# A minibinder against a WYL domain-containing protein

The target is a WYL domain-containing protein.

Target sequence: MYQKFVQAINQKKLVLLKFDSYEKGVISRTCVPFDFGPSRKYKDGQDRYHFYDLDSPSSNHNLSILPSQIIDIKILDKSFEPKNYVTWNPIRWFLKRDWGAYS

Starting binder: LEELRATRERMAAKKEKGENYEGDVEVVAWQIEELAGNPALAPQLRRLQELVDKMWESDENMKDPALLGKVLEAMRAVIRAAQ

Backbone model:
Amino acid sequence: MYQKFVQAINQKKLVLLKFDSYEKGVISRTCVPFDFGPSRKYKDGQDRYHFYDLDSPSSNHNLSILPSQIIDIKILDKSFEPKNYVTWNPIRWFLKRDWGAYS
Amino acid sequence: LEELRATRERMAAKKEKGENYEGDVEVVAWQIEELAGNPALAPQLRRLQELVDKMWESDENMKDPALLGKVLEAMRAVIRAAQ
């Protein structure tokens, strides 16, 4: 799972994420893989997988998932350009990657 | 401090255009931690942190432009206090 996630980041491939959403049960979402590490939002220091959810029904796209919530990650045969999704700076990734100006 | 000013300007532009600013909120959280070493900023940083935490409480809050406006003003208050 972690190795697939890292591979998708390095290859700049979209993923199909299947996970247990506490509100909606088991769902699948097409995502850009962003990072793995703690989130300041949750205050618990636990590592989460971070995604940009392309299937989000709202203007909120960030999706942060505990490893225990993930059922499957499938690397899709469709690439993404980081510039379309990484719209903030400075950028501070936990996982190193070669995304050029967006590393 | 210049990073906070640049972040505020970018977020204000995104508010006007209806663009996604979730990543910018994470940047603001980092900047609060970096500035916390200055006790003269403590009241302004506390207020800014409270508003950021409120944004994270729900999807409705995160996309609420009125709450974003309050965040932008709290960021301005930090910037002014640091000058």

Every structure and binding effect described here is a computational prediction, not a measurement.

## The flanks of the interface

The first candidate puts methionine in place of the binder's Glu34, and predicted affinity is about the same. This helix 2 glutamate forms a salt bridge with target Arg92, whereas methionine finds no lasting partner. The bridge seems dispensable, perhaps because water screens it. The starting design remains the running best.

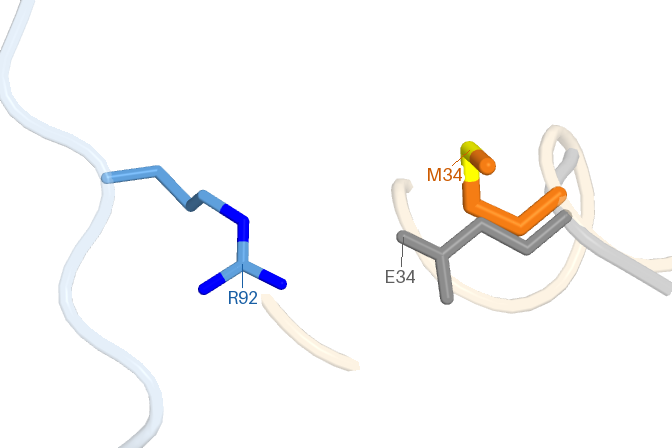
Methionine in place of Glu34 near target Arg92, with the old side chain gray, the new one orange and the target blue. These views use one predicted model apiece and draw its polar contacts as dashes; the text goes by what most predictions agree on, which may be fewer bonds.

Histidine in place of Glu22, with threonine in place of Met62, is predicted to impair binding severely. In the running best, Glu22 of helix 2 lies against target Asn60 and Asn62 and hydrogen-bonds to the backbone of target His61 and Asn62. Met62, in helix 4, also touches that Asn60. The candidate has no reliable pose, so its contacts are unknown, and neither swap can be singled out.

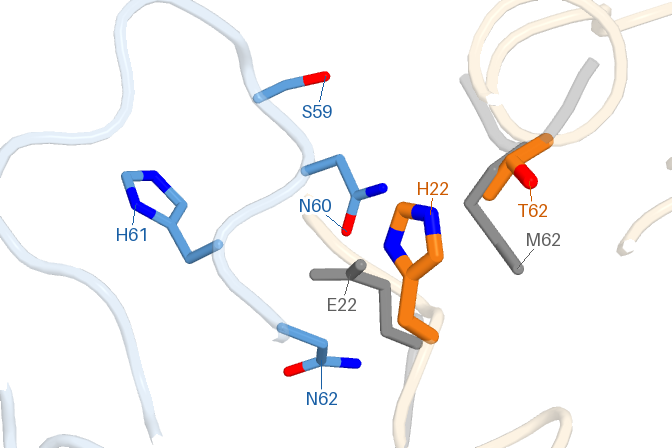
Histidine in place of Glu22 and threonine in place of Met62, beside target Ser59 to Asn62.

Aspartate in place of Glu34 is predicted to be harmless, though no help. The shorter acid still pairs with target Arg92, but keeping the bridge and losing it give much the same result. The glutamate stays.

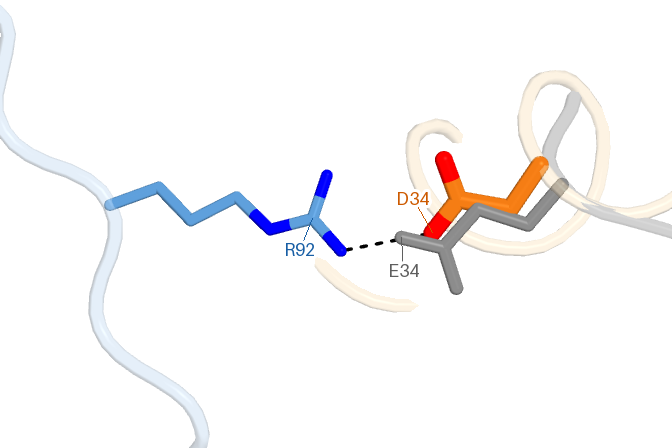
Aspartate in place of Glu34, near target Arg92.

With arginine in place of Lys14 and phenylalanine in place of Asp53, the candidate comes out far behind in the prediction. Lys14, in helix 1, normally hydrogen-bonds to the side chain and backbone of target Thr87, while Asp53, in helix 3, pairs with target Lys43. Arginine changes the donor geometry and phenylalanine removes a charge, but with the pose uncertain, either could be responsible.

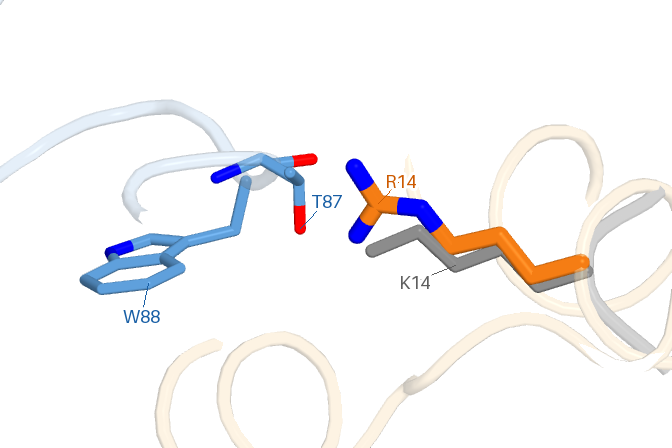
Arginine in place of Lys14, laid onto the earlier pose, with target Thr87 and Trp88.

## Helix 2 and the surrounding contacts

Tryptophan in place of Gly23 is predicted to bind more weakly. Glycine only grazes target Asn62 and Trp88. The indole lies against both, reaches target Phe34 and His50, and hydrogen-bonds to Asn62, while binder Glu26 gains contacts with target Ser39 and Arg40. These additions do not explain the loss: more contact need not mean a better fit.

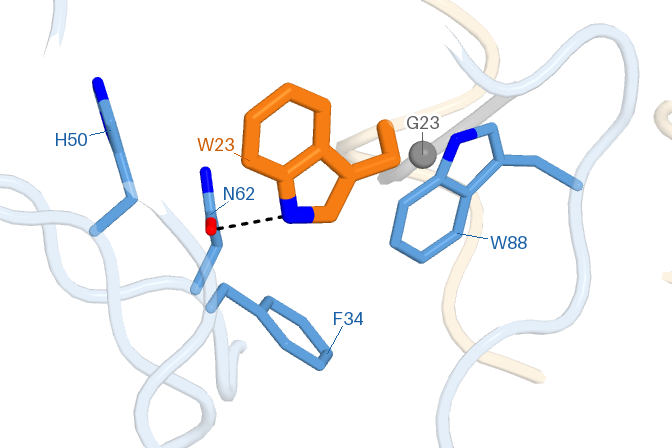
Tryptophan in place of Gly23, among target Phe34, His50, Asn62 and Trp88.

The next candidate has aspartate in place of Glu22, phenylalanine in place of Trp56 and glutamine in place of Lys63. Predicted affinity is much lower, and no dependable pose emerges. Aspartate may be too short for the backbone bonds of Glu22, and phenylalanine offers less surface than Trp56, which rests against target Arg40 and Lys41 from helix 3. Lys63, in helix 4, only skims target Ser58 to Asn60.

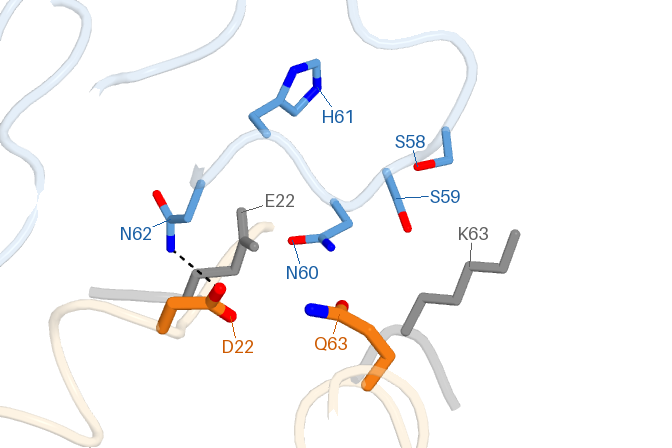
Aspartate in place of Glu22 and glutamine in place of Lys63, with target Ser58 to Asn62.

Three charge reversals, aspartate in place of Arg10, arginine in place of Glu22 and lysine in place of Glu34, are together predicted to be very harmful. Arg10, in helix 1, ordinarily lies along target Trp88 and Asn89 and hydrogen-bonds to the latter. The candidate cannot be placed with confidence. Plausibly, the acid cannot supply those donors, arginine cannot accept the bonds of Glu22, and lysine repels target Arg92.

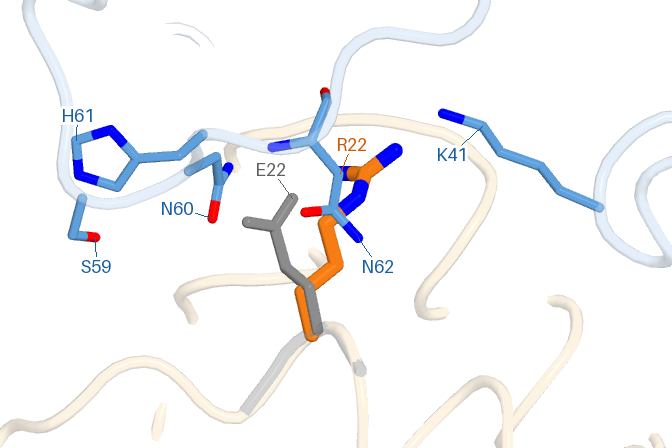
Arginine in place of Glu22, laid onto the earlier pose, with target Lys41 and Ser59 to Asn62.

Phenylalanine in place of Gly23, glutamine in place of Glu26 and tryptophan in place of Val27 also leave the candidate far behind in the prediction, with an unresolved pose. In the running best, Val27 sits against target Trp88, and Glu26 brushes target Ser39 to Lys41. Two new rings a helical turn apart may overcrowd this face.

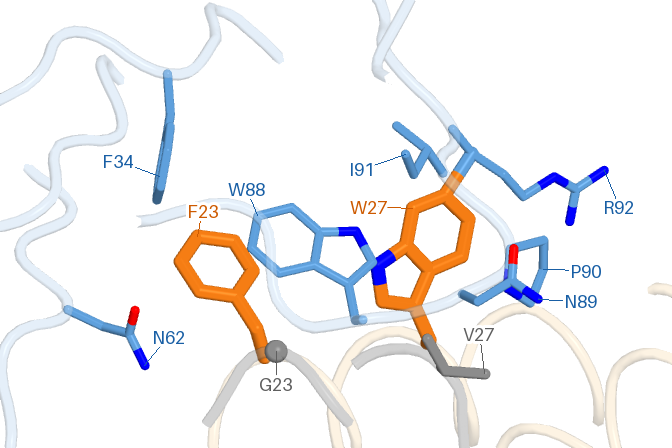
Tryptophan in place of Val27 and phenylalanine in place of Gly23, near target Phe34, Asn62 and Trp88 to Arg92.

Methionine in place of Trp30 is predicted to improve binding. Like the tryptophan, it touches target Arg40, Pro90 and Arg92, and binder Glu26 now lies against Arg40 and forms a salt bridge with it. A slimmer, flexible hydrophobic chain may let the neighbors settle more comfortably. This candidate becomes the running best.

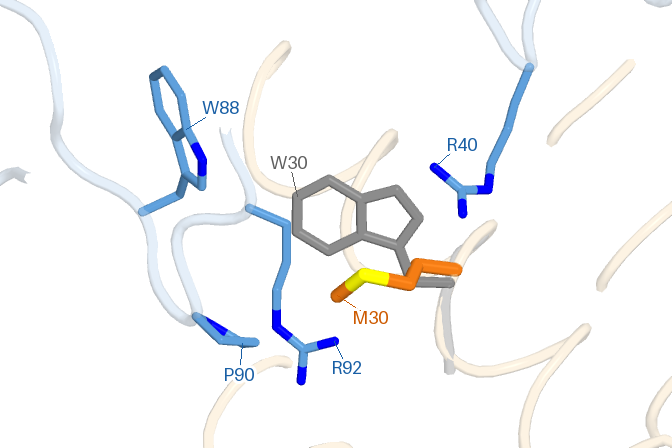
Methionine in place of Trp30, with target Arg40, Trp88, Pro90 and Arg92.

## The target loops around Asn60 and Trp88

Predicted affinity falls sharply with serine in place of Lys14, threonine in place of Gly23 and methionine in place of Asp24. Serine is probably too short to reproduce the lysine's bonds to target Thr87. Gly23 and Asp24 only graze the surface near target Trp88, but without a trustworthy pose their replacements cannot be cleared either.

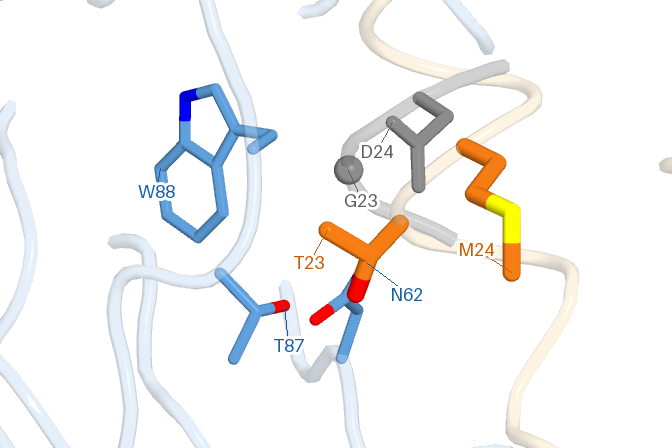
Threonine in place of Gly23 and methionine in place of Asp24, near target Asn62, Thr87 and Trp88.

Asparagine in place of Glu22, on its own, is predicted to bind far more weakly. It still touches target Asn60 and Asn62 and bonds to the His61 backbone, but the bond to the Asn62 backbone disappears. Binder Glu26 also loses its hold on target Arg40, and binder Asp59 rearranges its bonds around target Ser58 and Asn60. The likely lesson is that the site needs glutamate's reach and its two accepting oxygens.

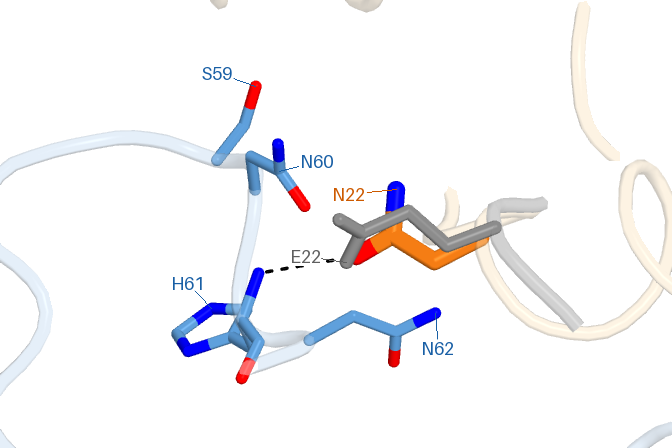
Asparagine in place of Glu22, beside target Ser59 to Asn62.

Leucine in place of Lys14, combined with aspartate in place of Glu22, is predicted to be very harmful, and the pose is again uncertain. A leucine side chain cannot hydrogen-bond to target Thr87, and aspartate keeps the charge but shortens the reach. The paired swaps leave open whether charge alone would suffice at position 22.

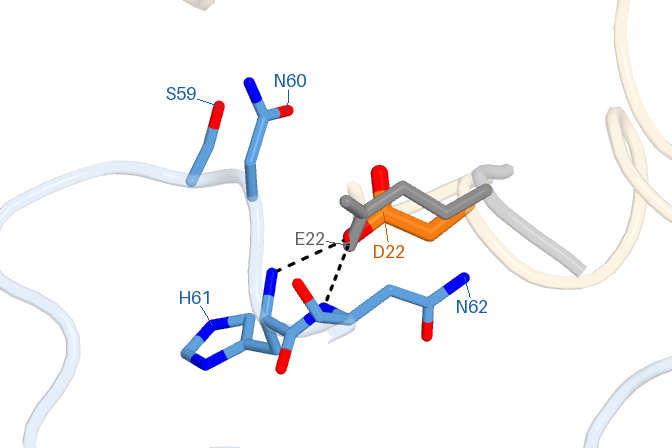
Aspartate in place of Glu22, beside target Ser59 to Asn62.

## The surface between Arg40 and Trp88

With tyrosine in place of Arg10 and aspartate in place of Met30, the candidate comes out behind in the prediction. Tyrosine loses the arginine's hydrogen bonds and its contact with target Trp88, only grazing Asn89. Asp30 forms a salt bridge with target Arg40 but gives up Pro90 and Arg92, while binder Ala29 and Glu33 lose their contacts with Arg40. The new bridge apparently cannot repay these combined losses.

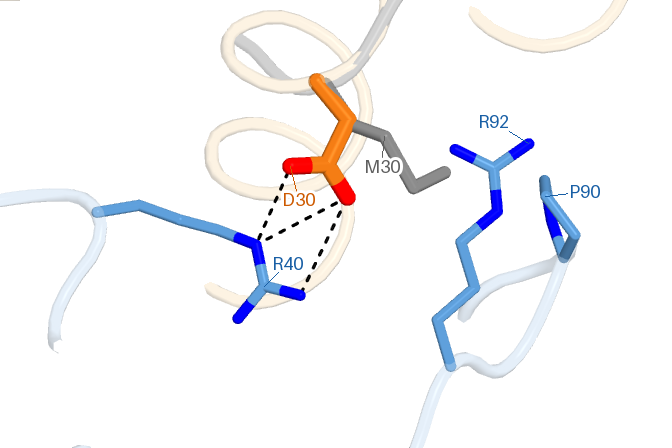
Aspartate in place of Met30, with target Arg40, Pro90 and Arg92.

Glutamine in place of Gly23, with alanine in place of Lys63, is predicted to bind more tightly. Glutamine rests against target Asn62 and Trp88, which glycine hardly reaches, and alanine stays as peripheral as the lysine. Binder Glu26 trades its salt bridge for hydrogen bonds to target Ser39 and the Arg40 backbone, and the Glu34 bridge drops out. Glutamine may fill the space without tryptophan's bulk while favoring the helix more than glycine, though its share is not isolated. Both swaps enter the running best.

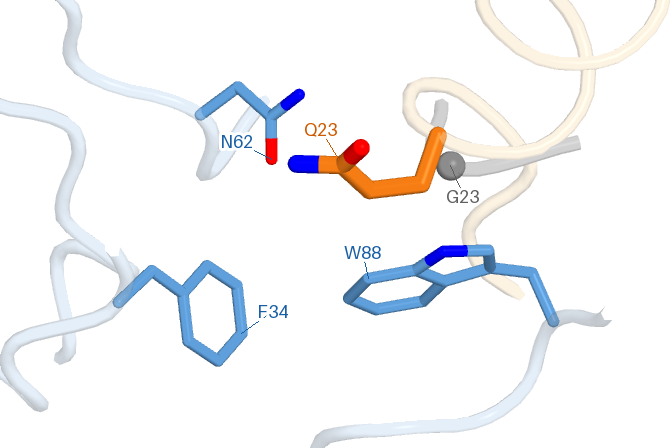
Glutamine in place of Gly23, near target Phe34, Asn62 and Trp88.

Glutamine in place of Glu26 leaves predicted affinity essentially unchanged. The amide keeps the bonds to target Ser39 and the Arg40 backbone, and binder Gln23 adds one to target Asn62. Hydrogen bonding here evidently needs no charge. The swap is not carried forward.

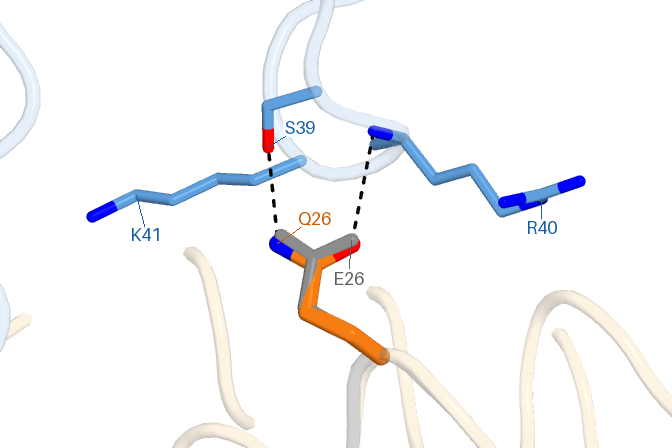
Glutamine in place of Glu26, beside target Ser39, Arg40 and Lys41.

Glutamate in place of Gln31, aspartate in place of Glu33 and isoleucine in place of Leu72 are jointly predicted to be helpful. Position 31 still just brushes target Pro90, and position 72, in helix 5, makes no lasting target contact either way. Asp33 keeps the salt bridge to target Arg40 with less surface contact, and binder Glu22 now also lies against target His61. Extra negative charge may suit the nearby arginines, but the contacts give no clear cause. All three swaps join the running best.

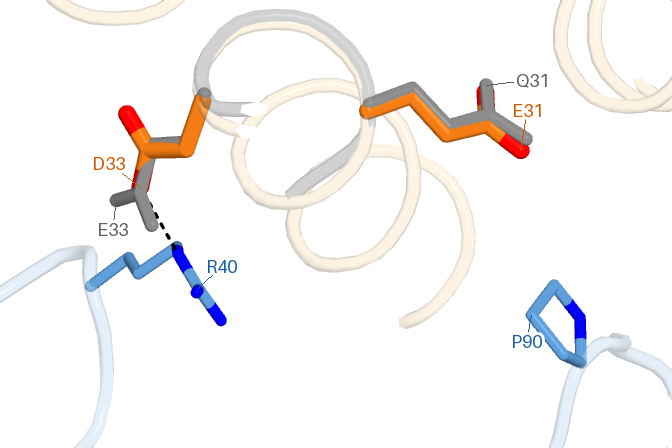
Aspartate in place of Glu33 and glutamate in place of Gln31, near target Arg40 and Pro90.

Leucine in place of Ala29 and leucine in place of Asp59 are together predicted to impair binding greatly. Position 29 still touches target Arg40, and the backbone at position 59, in helix 4, still bonds to target Asn60. These unchanged contacts do not account for the drop; crowding or the lost acid might. Neither swap is kept.

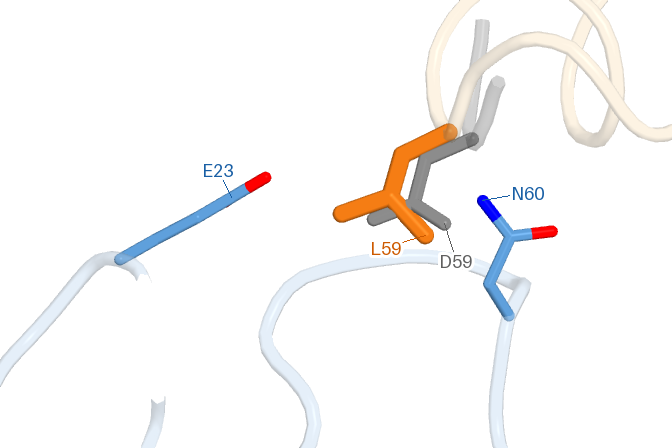
Leucine in place of Asp59, near target Glu23 and Asn60.

## The whole interface

The best design overall carries Gln23, Met30, Glu31, Asp33, Ala63 and Ile72. It comes out far ahead of the start in the prediction, with a confidently modelled interface in which Glu34 again pairs with target Arg92.

Final binder: LEELRATRERMAAKKEKGENYEQDVEVVAMEIDELAGNPALAPQLRRLQELVDKMWESDENMADPALLGKVIEAMRAVIRAAQ

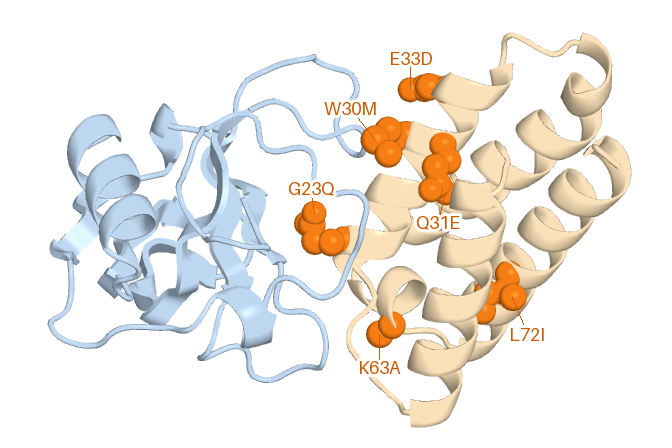
The final complex, with the target pale blue, the binder pale orange and the changed side chains as orange spheres.

The predictions most clearly favor glutamate at binder position 22, reaching the backbone of target His61 and Asn62. At 30 they prefer flexible, hydrophobic methionine to tryptophan, spanning target Arg40, Pro90 and Arg92. Around target Trp88 they favor moderate side chains, Gln23 and Val27. An acid at 33 pairs with target Arg40, while position 26 accepts an acid or an amide and the bridge from 34 appears optional.

The modelled interface also rests on Arg10 and Lys14, long donors to target Asn89 and Thr87, and on Ala29, Asp53, Trp56, Asp59 and Met62. These are changed only in combinations, all unfavorable, so keeping them is prudent although their individual importance is unproven. Above all, the predictions argue against shortening or neutralizing Glu22 and against placing a bulky ring at 23.